The target is the KEOPS complex Pcc1-like subunit from Halobacteriales.

Target sequence: MSPDGHGDADADAGVAAPADRFPHETVLDLSCDDPEAAALVATSLRQDVSRIDGGRSTAAVAREGTTVQVTIRAADLTALRAGLNTWTSLVDVADRTRRAALD

Starting minibinder sequence: MKYSDEEVKEWYEKAEKSLNDDYPEIEQLGIGLEDFAYAFEKMFEDIENAESKEEREKLFERREKLREKFVDKQTKKKVKRLKELL

Predicted structure:
Amino acid sequence: MSPDGHGDADADAGVAAPADRFPHETVLDLSCDDPEAAALVATSLRQDVSRIDGGRSTAAVAREGTTVQVTIRAADLTALRAGLNTWTSLVDVADRTRRAALD
Amino acid sequence: MKYSDEEVKEWYEKAEKSLNDDYPEIEQLGIGLEDFAYAFEKMFEDIENAESKEEREKLFERREKLREKFVDKQTKKKVKRLKELL
């Protein structure tokens, strides 16, 4: 008997994965002018991820080149909307912060 | 899970009062980033459950004012932190 060869999208199923508790997802995409700006934005946003205790939503930050993505997951649609609005505010903070540092 | 809906509503009201009084730091009043996230979840539920368009608009306006003060204070804090590293 072999597994279906299908990975392991849930390889850490023994850990409370966001999808098990937070089935709703949305993504914020940020395009920056250059990789340095994107790196600063991502750094600011990552600081905020560890300060959210995962009540009814969570977030993850990824960066590739000049693009930063914040993936928000939530327990229900109301929490997803609230999380989206919270993270939109944190993106605003990150953008203002990097502009102050780079200008 | 961490706090009841009543406790989050009290933090929302405390945050609003705090942000209006000589702009003290939110964290000094016991309102941190996770408290803000919970308050925002509660505010959004209140907006969704508003009984009239007028009530919904008033709640939305309160939330936007709180958001503006939060963003300003967080930006100033992070800019100061970055400049200390440079």
């Amino acid at each position: 008997m072999s597994p279906d060869g299908h990975g392991d999208a849930d390889a850490d199923a023994g850990v409370a994965a966001p999808a098990d508790r937070f089935p709703h997802e949305t993504v914020l995409d940020l395009s920056c002018d250059d990789p340095e700006a994107a790196a600063l934005v991502a750094t600011s946003l990552r600081q905020d991820v560890s300060r959210i205790d995962g009540g009814r939503s969570t977030a993850a930050v990824a960066r590739e080149g000049t693009t930063v993505q914040v993936t928000i997951r939530a327990a229900d649609l109301t929490a997803l909307r609230a999380g989206l609005n919270t993270w939109t505010s944190l993106v605003d903070v990150a953008d203002r912060t990097r502009r102050a540092a780079l200008d | 899970m961490k706090y009841s809906d009543e406790e989050v509503k009290e933090w929302y009201e405390k945050a609003e009062k705090s942000l209006n009084d000589d702009y003290p730091e939110i964290e000094q009043l016991g309102i941190g980033l996770e408290d803000f996230a919970y308050a925002f979840e509660k505010m959004f539920e209140d907006i969704e459950n508003a009984e009239s368009k007028e009530e919904r608009e008033k709640l939305f306006e309160r939330r936007e004012k709180l958001r503006e003060k939060f963003v300003d204070k967080q930006t100033k804090k992070k800019v100061k932190r970055l400049k200390e590293l440079l």

All structures and outcomes described here are computed predictions, and none is an experimental measurement.

We begin with F40W/R67H in the binder. F40, on helix 2, has no stable contact with the target, while R67, on helix 3, rests against target S89, hydrogen-bonds to it and forms a salt bridge with target D92. The predicted interaction suffers. This variant cannot be placed reliably on the target. Histidine is shorter than arginine and mostly uncharged, so it may lose the salt bridge, though the bulky tryptophan could also contribute.

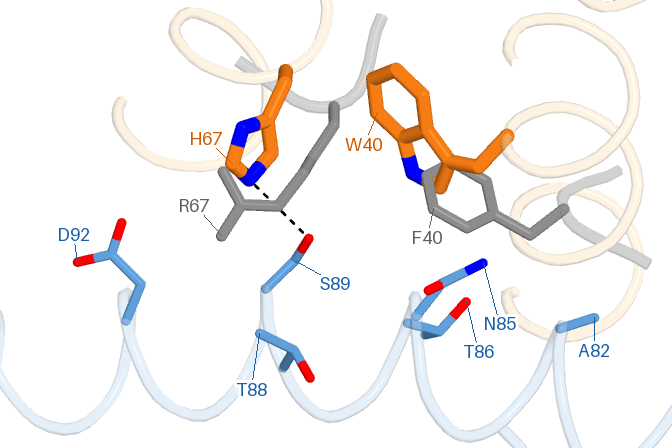
R67H and F40W near target N85, T86, S89 and D92, with old side chains in gray, new ones in orange and target residues in blue. Only one of the repeated predictions is pictured each time, with dashes for its possible hydrogen bonds; the text counts only contacts that most of the models share.

E34S/E41A removes two acidic side chains from helix 2 of the starting design. Binder E34 grazes target R51, I52 and D53, and binder E41 lies against target A82. The predicted effect on binding is unfavorable. No dependable pose emerges. Alanine may be too short to keep the packing at position 41, but the two changes cannot be judged separately.

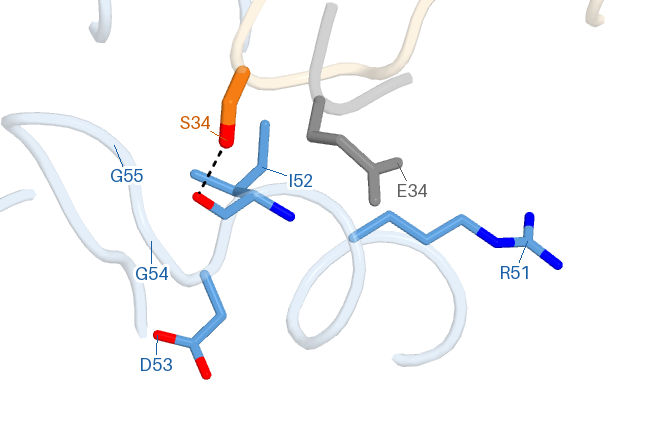
E34S beside the target stretch from R51 to G55.

K2L changes a loop residue near the binder's N-terminus that only brushes target D53. This change is predicted to weaken binding. The variant's placement is uncertain. Losing a positive charge near an aspartate could matter, but so faint a contact explains little.

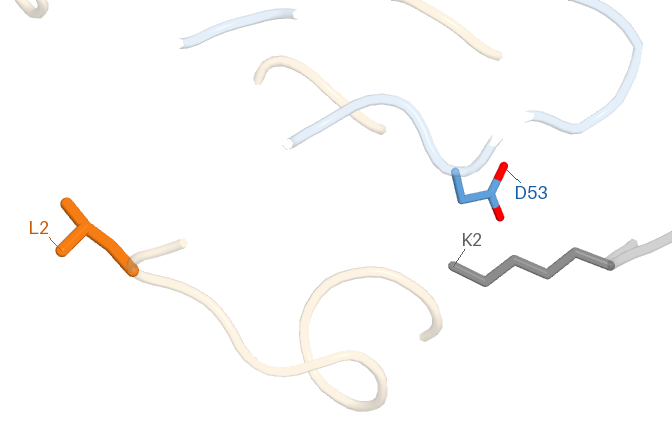
K2L near target D53, with the variant laid onto the earlier design's pose.

L33T/F70I alters two hydrophobic binder residues. L33, on helix 2, nestles against target D48, R51, I52 and L90, and F70 meets the same L90 from helix 3. With these changes, the binder is expected to bind less tightly. The new contacts cannot be read with confidence. Both replacements are smaller and branched near the backbone, so they may cover this patch less well and suit the helices less.

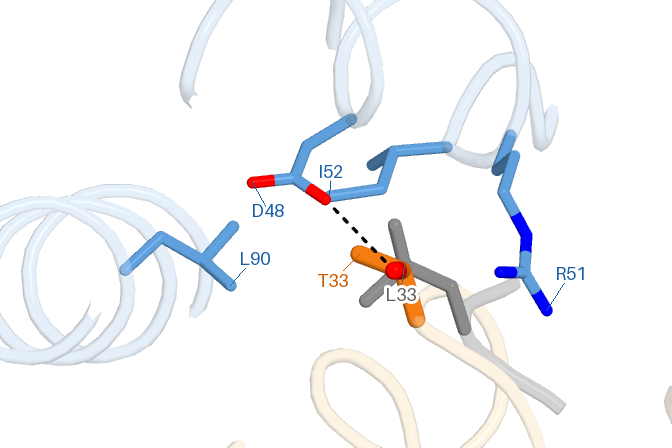
L33T among target D48, R51, I52 and L90.

F70P changes only the binder phenylalanine that leans on target L90. If it is introduced, the predicted verdict is a large impairment. There is no trustworthy pose to inspect. Proline lacks the backbone NH needed for a helical hydrogen bond, so it probably distorts helix 3 as well as removing the aromatic contact.

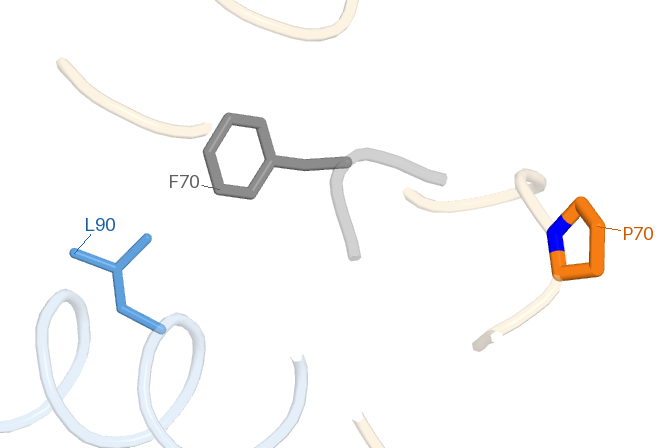
F70P near target L90, with the variant superimposed on the earlier design's pose.

M1E/E34D involves two lightly engaged binder residues: M1, in the N-terminal loop, skims target R21, and E34 skims target R51, I52 and D53. The binder ends up binding worse in the prediction. E1 has no lasting partner, and D34 makes only glancing contact with target I52, D53 and G54. An acid may be a poor neighbor for D53, but glutamate is acidic too, so these contacts do not clearly explain the loss.

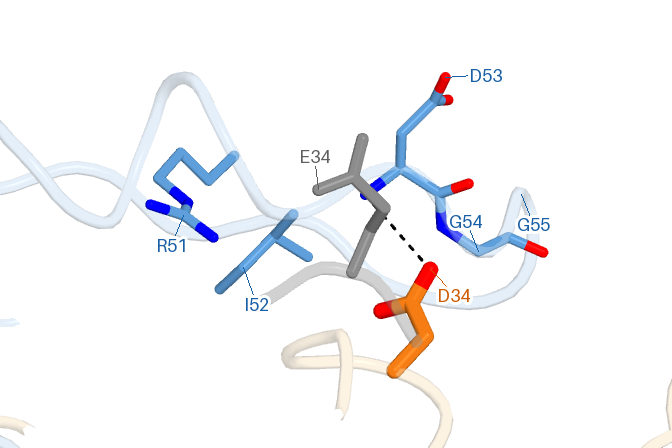
E34D next to target R51, I52, D53 and G54.

R67Y replaces just the binder arginine that engages target S89 and D92. The modelled interaction suffers greatly. No reliable arrangement of the complex is found. Tyrosine cannot supply a positive charge to D92, and its rigid ring may fit poorly in the space used by a flexible arginine.

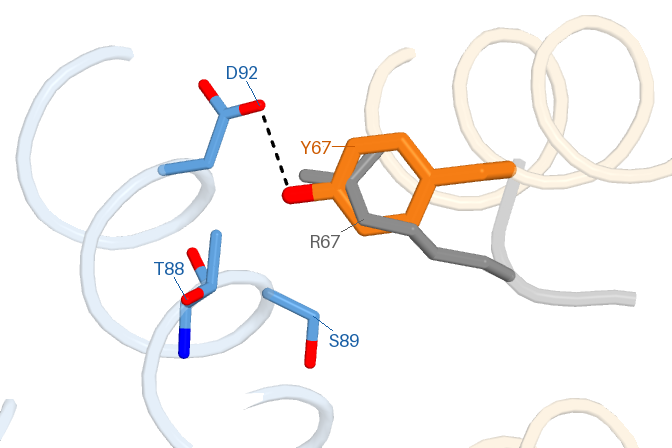
R67Y facing target T88, S89 and D92.

E27M/L33Y changes two residues on binder helix 2. E27 forms a salt bridge with target R51, and L33 sits against target D48, R51, I52 and L90. The computed effect is unfavorable for binding. M27 makes no persistent contact, and Y33 keeps only L90. Elsewhere, binder F70 loses its contact with L90, while binder R63 gains a hydrogen bond to target N85. The tyrosine may crowd out F70, although the missing salt bridge is another possible cause.

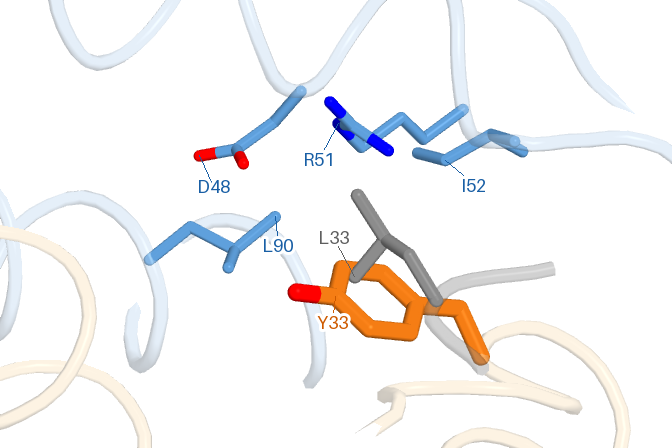
L33Y with target D48, R51, I52 and L90.

In A37E/K78N, the binder's A37 on helix 2 lies just within reach of target I52 and T86. K78, on helix 3, hydrogen-bonds to the side chain and backbone of target S44, pairs with target D48 and lies along target V93 and T97. These changes are predicted to weaken binding sharply. The pose is unresolved. Asparagine has neither the reach nor the charge of lysine, and glutamate may force a charge into a tight space, so either could be responsible.

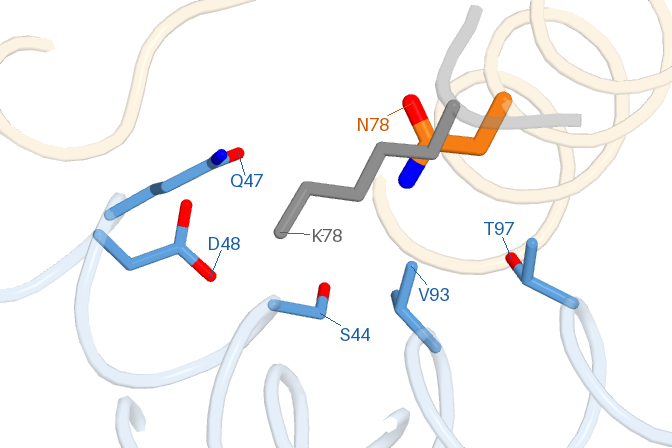
K78N near target S44, D48, V93 and T97.

R67S puts a small polar residue in place of the binder arginine that contacts target S89 and D92. With this change, the binder is predicted to hold the target less tightly. S67 still hydrogen-bonds to S89, but the packing and salt bridge disappear and the binder shifts. Taken with the histidine and tyrosine variants, this suggests that hydrogen bonding alone is insufficient here, and that arginine's length and charge matter.

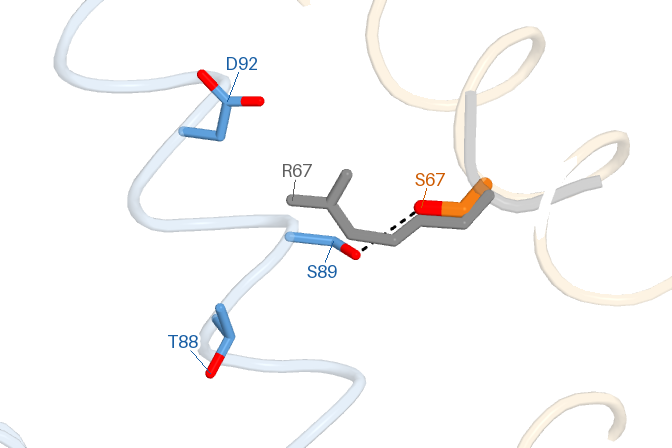
R67S opposite target T88, S89 and D92.

R81I/L82K lies toward the end of binder helix 3, where R81 only grazes target Q47 and L82 rests on target T97 and A101. The computed verdict is a severe impairment of binding. The variant has no well-defined position on the target. Lysine may bring a charge onto a surface better suited to leucine, while isoleucine removes a charge from a probably exposed site. Their effects are not separated.

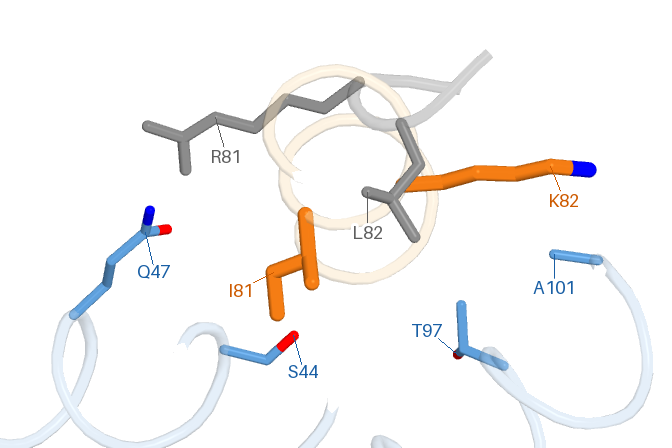
L82K and R81I near target S44, Q47, T97 and A101.

F40N/K78R is also made from the starting design, still the best design so far. Binder F40 has no stable partner, while binder K78 contacts target S44, D48, V93 and T97. The binder ends up with far better predicted binding, and both changes are carried forward.

N40 hydrogen-bonds to target N85 and T86 and sits against N85. R78 keeps the salt bridge to D48 and the packing against V93 and T97, though the hydrogen bonds to S44 are absent in this model. The binder also shifts, bringing its F36, F44 and E48 against target S89, N85 and T78, respectively. A small amide plausibly suits the polar N85 and T86 better than an aromatic ring, while arginine preserves a long, positive side chain. Neither change is tested alone, so the gain belongs to the pair.

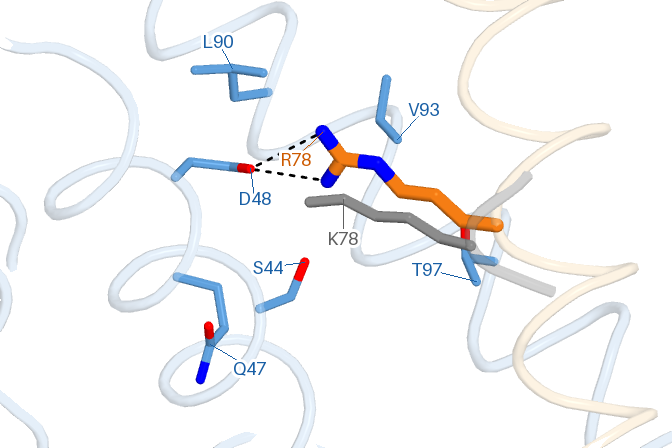
K78R among target S44, D48, V93 and T97.

I26E/E34N is built on this new design. On binder helix 2, I26 has no regular target contact, and E34 brushes target R51, I52 and D53. The predicted interaction benefits, and both changes are kept. E26 just reaches target R51, while N34 hydrogen-bonds to the backbone of R51 and D53 and lies against D53. A neutral amide can donate hydrogen bonds and avoids repelling D53, unlike glutamate or aspartate, and it reaches farther than serine. This may explain the gain, although attraction between E26 and R51 could also help.

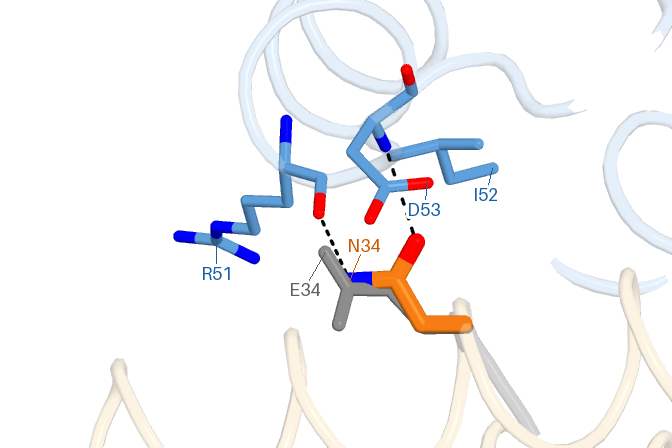
E34N alongside target R51, I52 and D53.

V71D changes a valine on binder helix 3 that is tucked among target S89, D92, V93 and R96. The modelled effect on binding is unfavorable, so valine stays. D71 hydrogen-bonds to S89 but retains packing only with V93. Binder D72 gains a salt bridge to target R96, and binder R67 loses its packing against S89. The new polar contacts probably fail to repay the lost packing and the cost of partly burying an acid near D92.

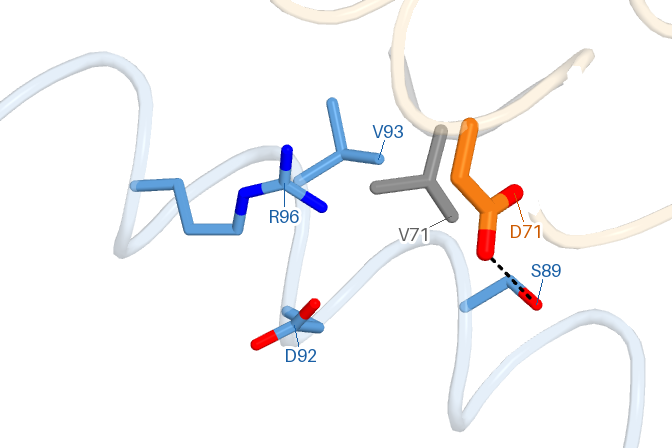
V71D surrounded by target S89, D92, V93 and R96.

R63Q changes a residue on binder helix 3 that makes only marginal contact with target N85. It is predicted to strengthen binding and joins the best design so far. Q63 forms a hydrogen bond with N85. The shorter, neutral glutamine probably places its amide at a convenient distance from the target's, and here the gain can be assigned to a single change.

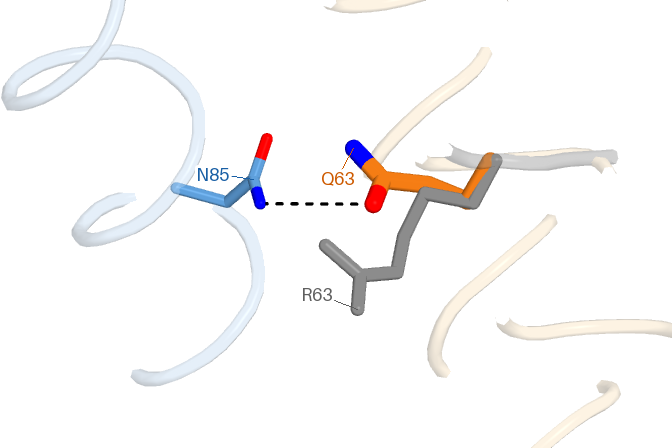
R63Q beside target N85.

F36Q/L82F changes both contacting helices of the binder. F36, on helix 2, covers target T86 and S89, and L82, on helix 3, now rests only on target A101. With these changes, the binder is expected to bind less tightly, and neither is kept. Q36 has no sustained contact, F82 still meets A101, and binder E41 gains a salt bridge to target R56. Loss of the aromatic packing at position 36 is a likely cause, but a cost from the larger F82 cannot be excluded.

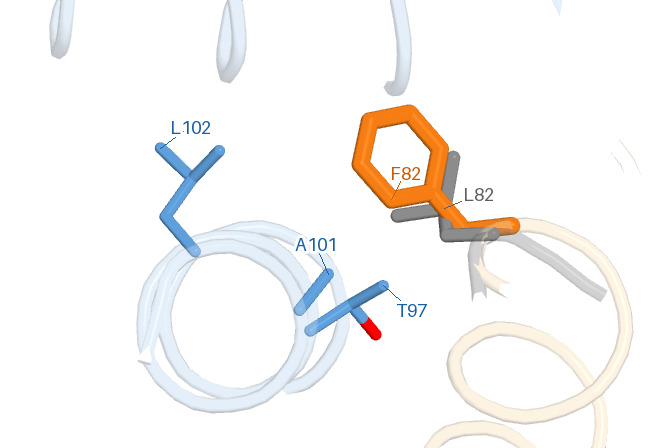
L82F near target T97, A101 and L102.

The best design overall carries I26E/E34N/F40N/R63Q/K78R. It is predicted to bind far better than the starting design, and its interface is modelled with confidence.

Final sequence: MKYSDEEVKEWYEKAEKSLNDDYPEEEQLGIGLNDFAYANEKMFEDIENAESKEEREKLFERQEKLREKFVDKQTKKRVKRLKELL

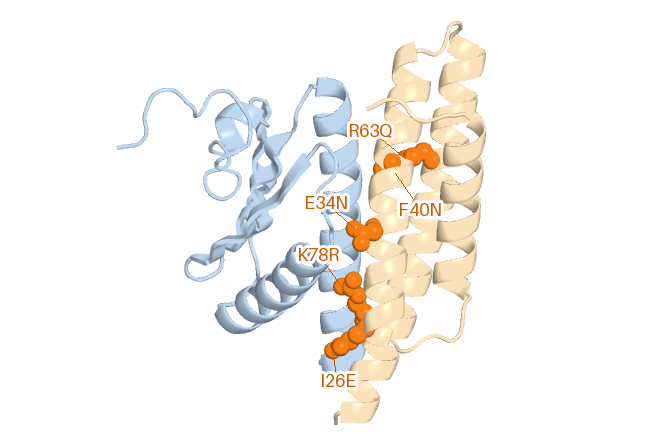
The whole final complex, with the target in pale blue, the binder in pale orange and the side chains that differ from the start as orange spheres.

For this target, the predictions favor a hydrophobic contact surface spread over two binder helices. On helix 2, L33 meets target D48, R51 and I52, F36 meets target T86 and S89, and F44 meets target R81, A82 and N85. On helix 3, F70, V71, V79 and L82, helped by Q74 and T75, follow the target helix from S89 to A101.

They also favor long, positive side chains at binder positions 67 and 78, which pair with target D92 and D48 while packing against neighboring residues. In the final model, R78 hydrogen-bonds to target S44 as well, and binder E41 and E45 engage the backbone and charge of target R56, respectively. Neutral amides are favored opposite the target's hydrogen-bonding groups: N34 at the backbone of R51 and D53, N40 at N85 and T86, and Q63 at N85. Of these amides, only Q63 is supported by a change made alone.

The predictions argue against proline at binder position 70, an acid at 71 and giving up the arginine at 67. With less certainty, because the changes come in pairs, they also disfavor replacing L33 with threonine or tyrosine, putting polar or charged residues at the packing positions 36 and 82, and placing a short, neutral side chain at 78.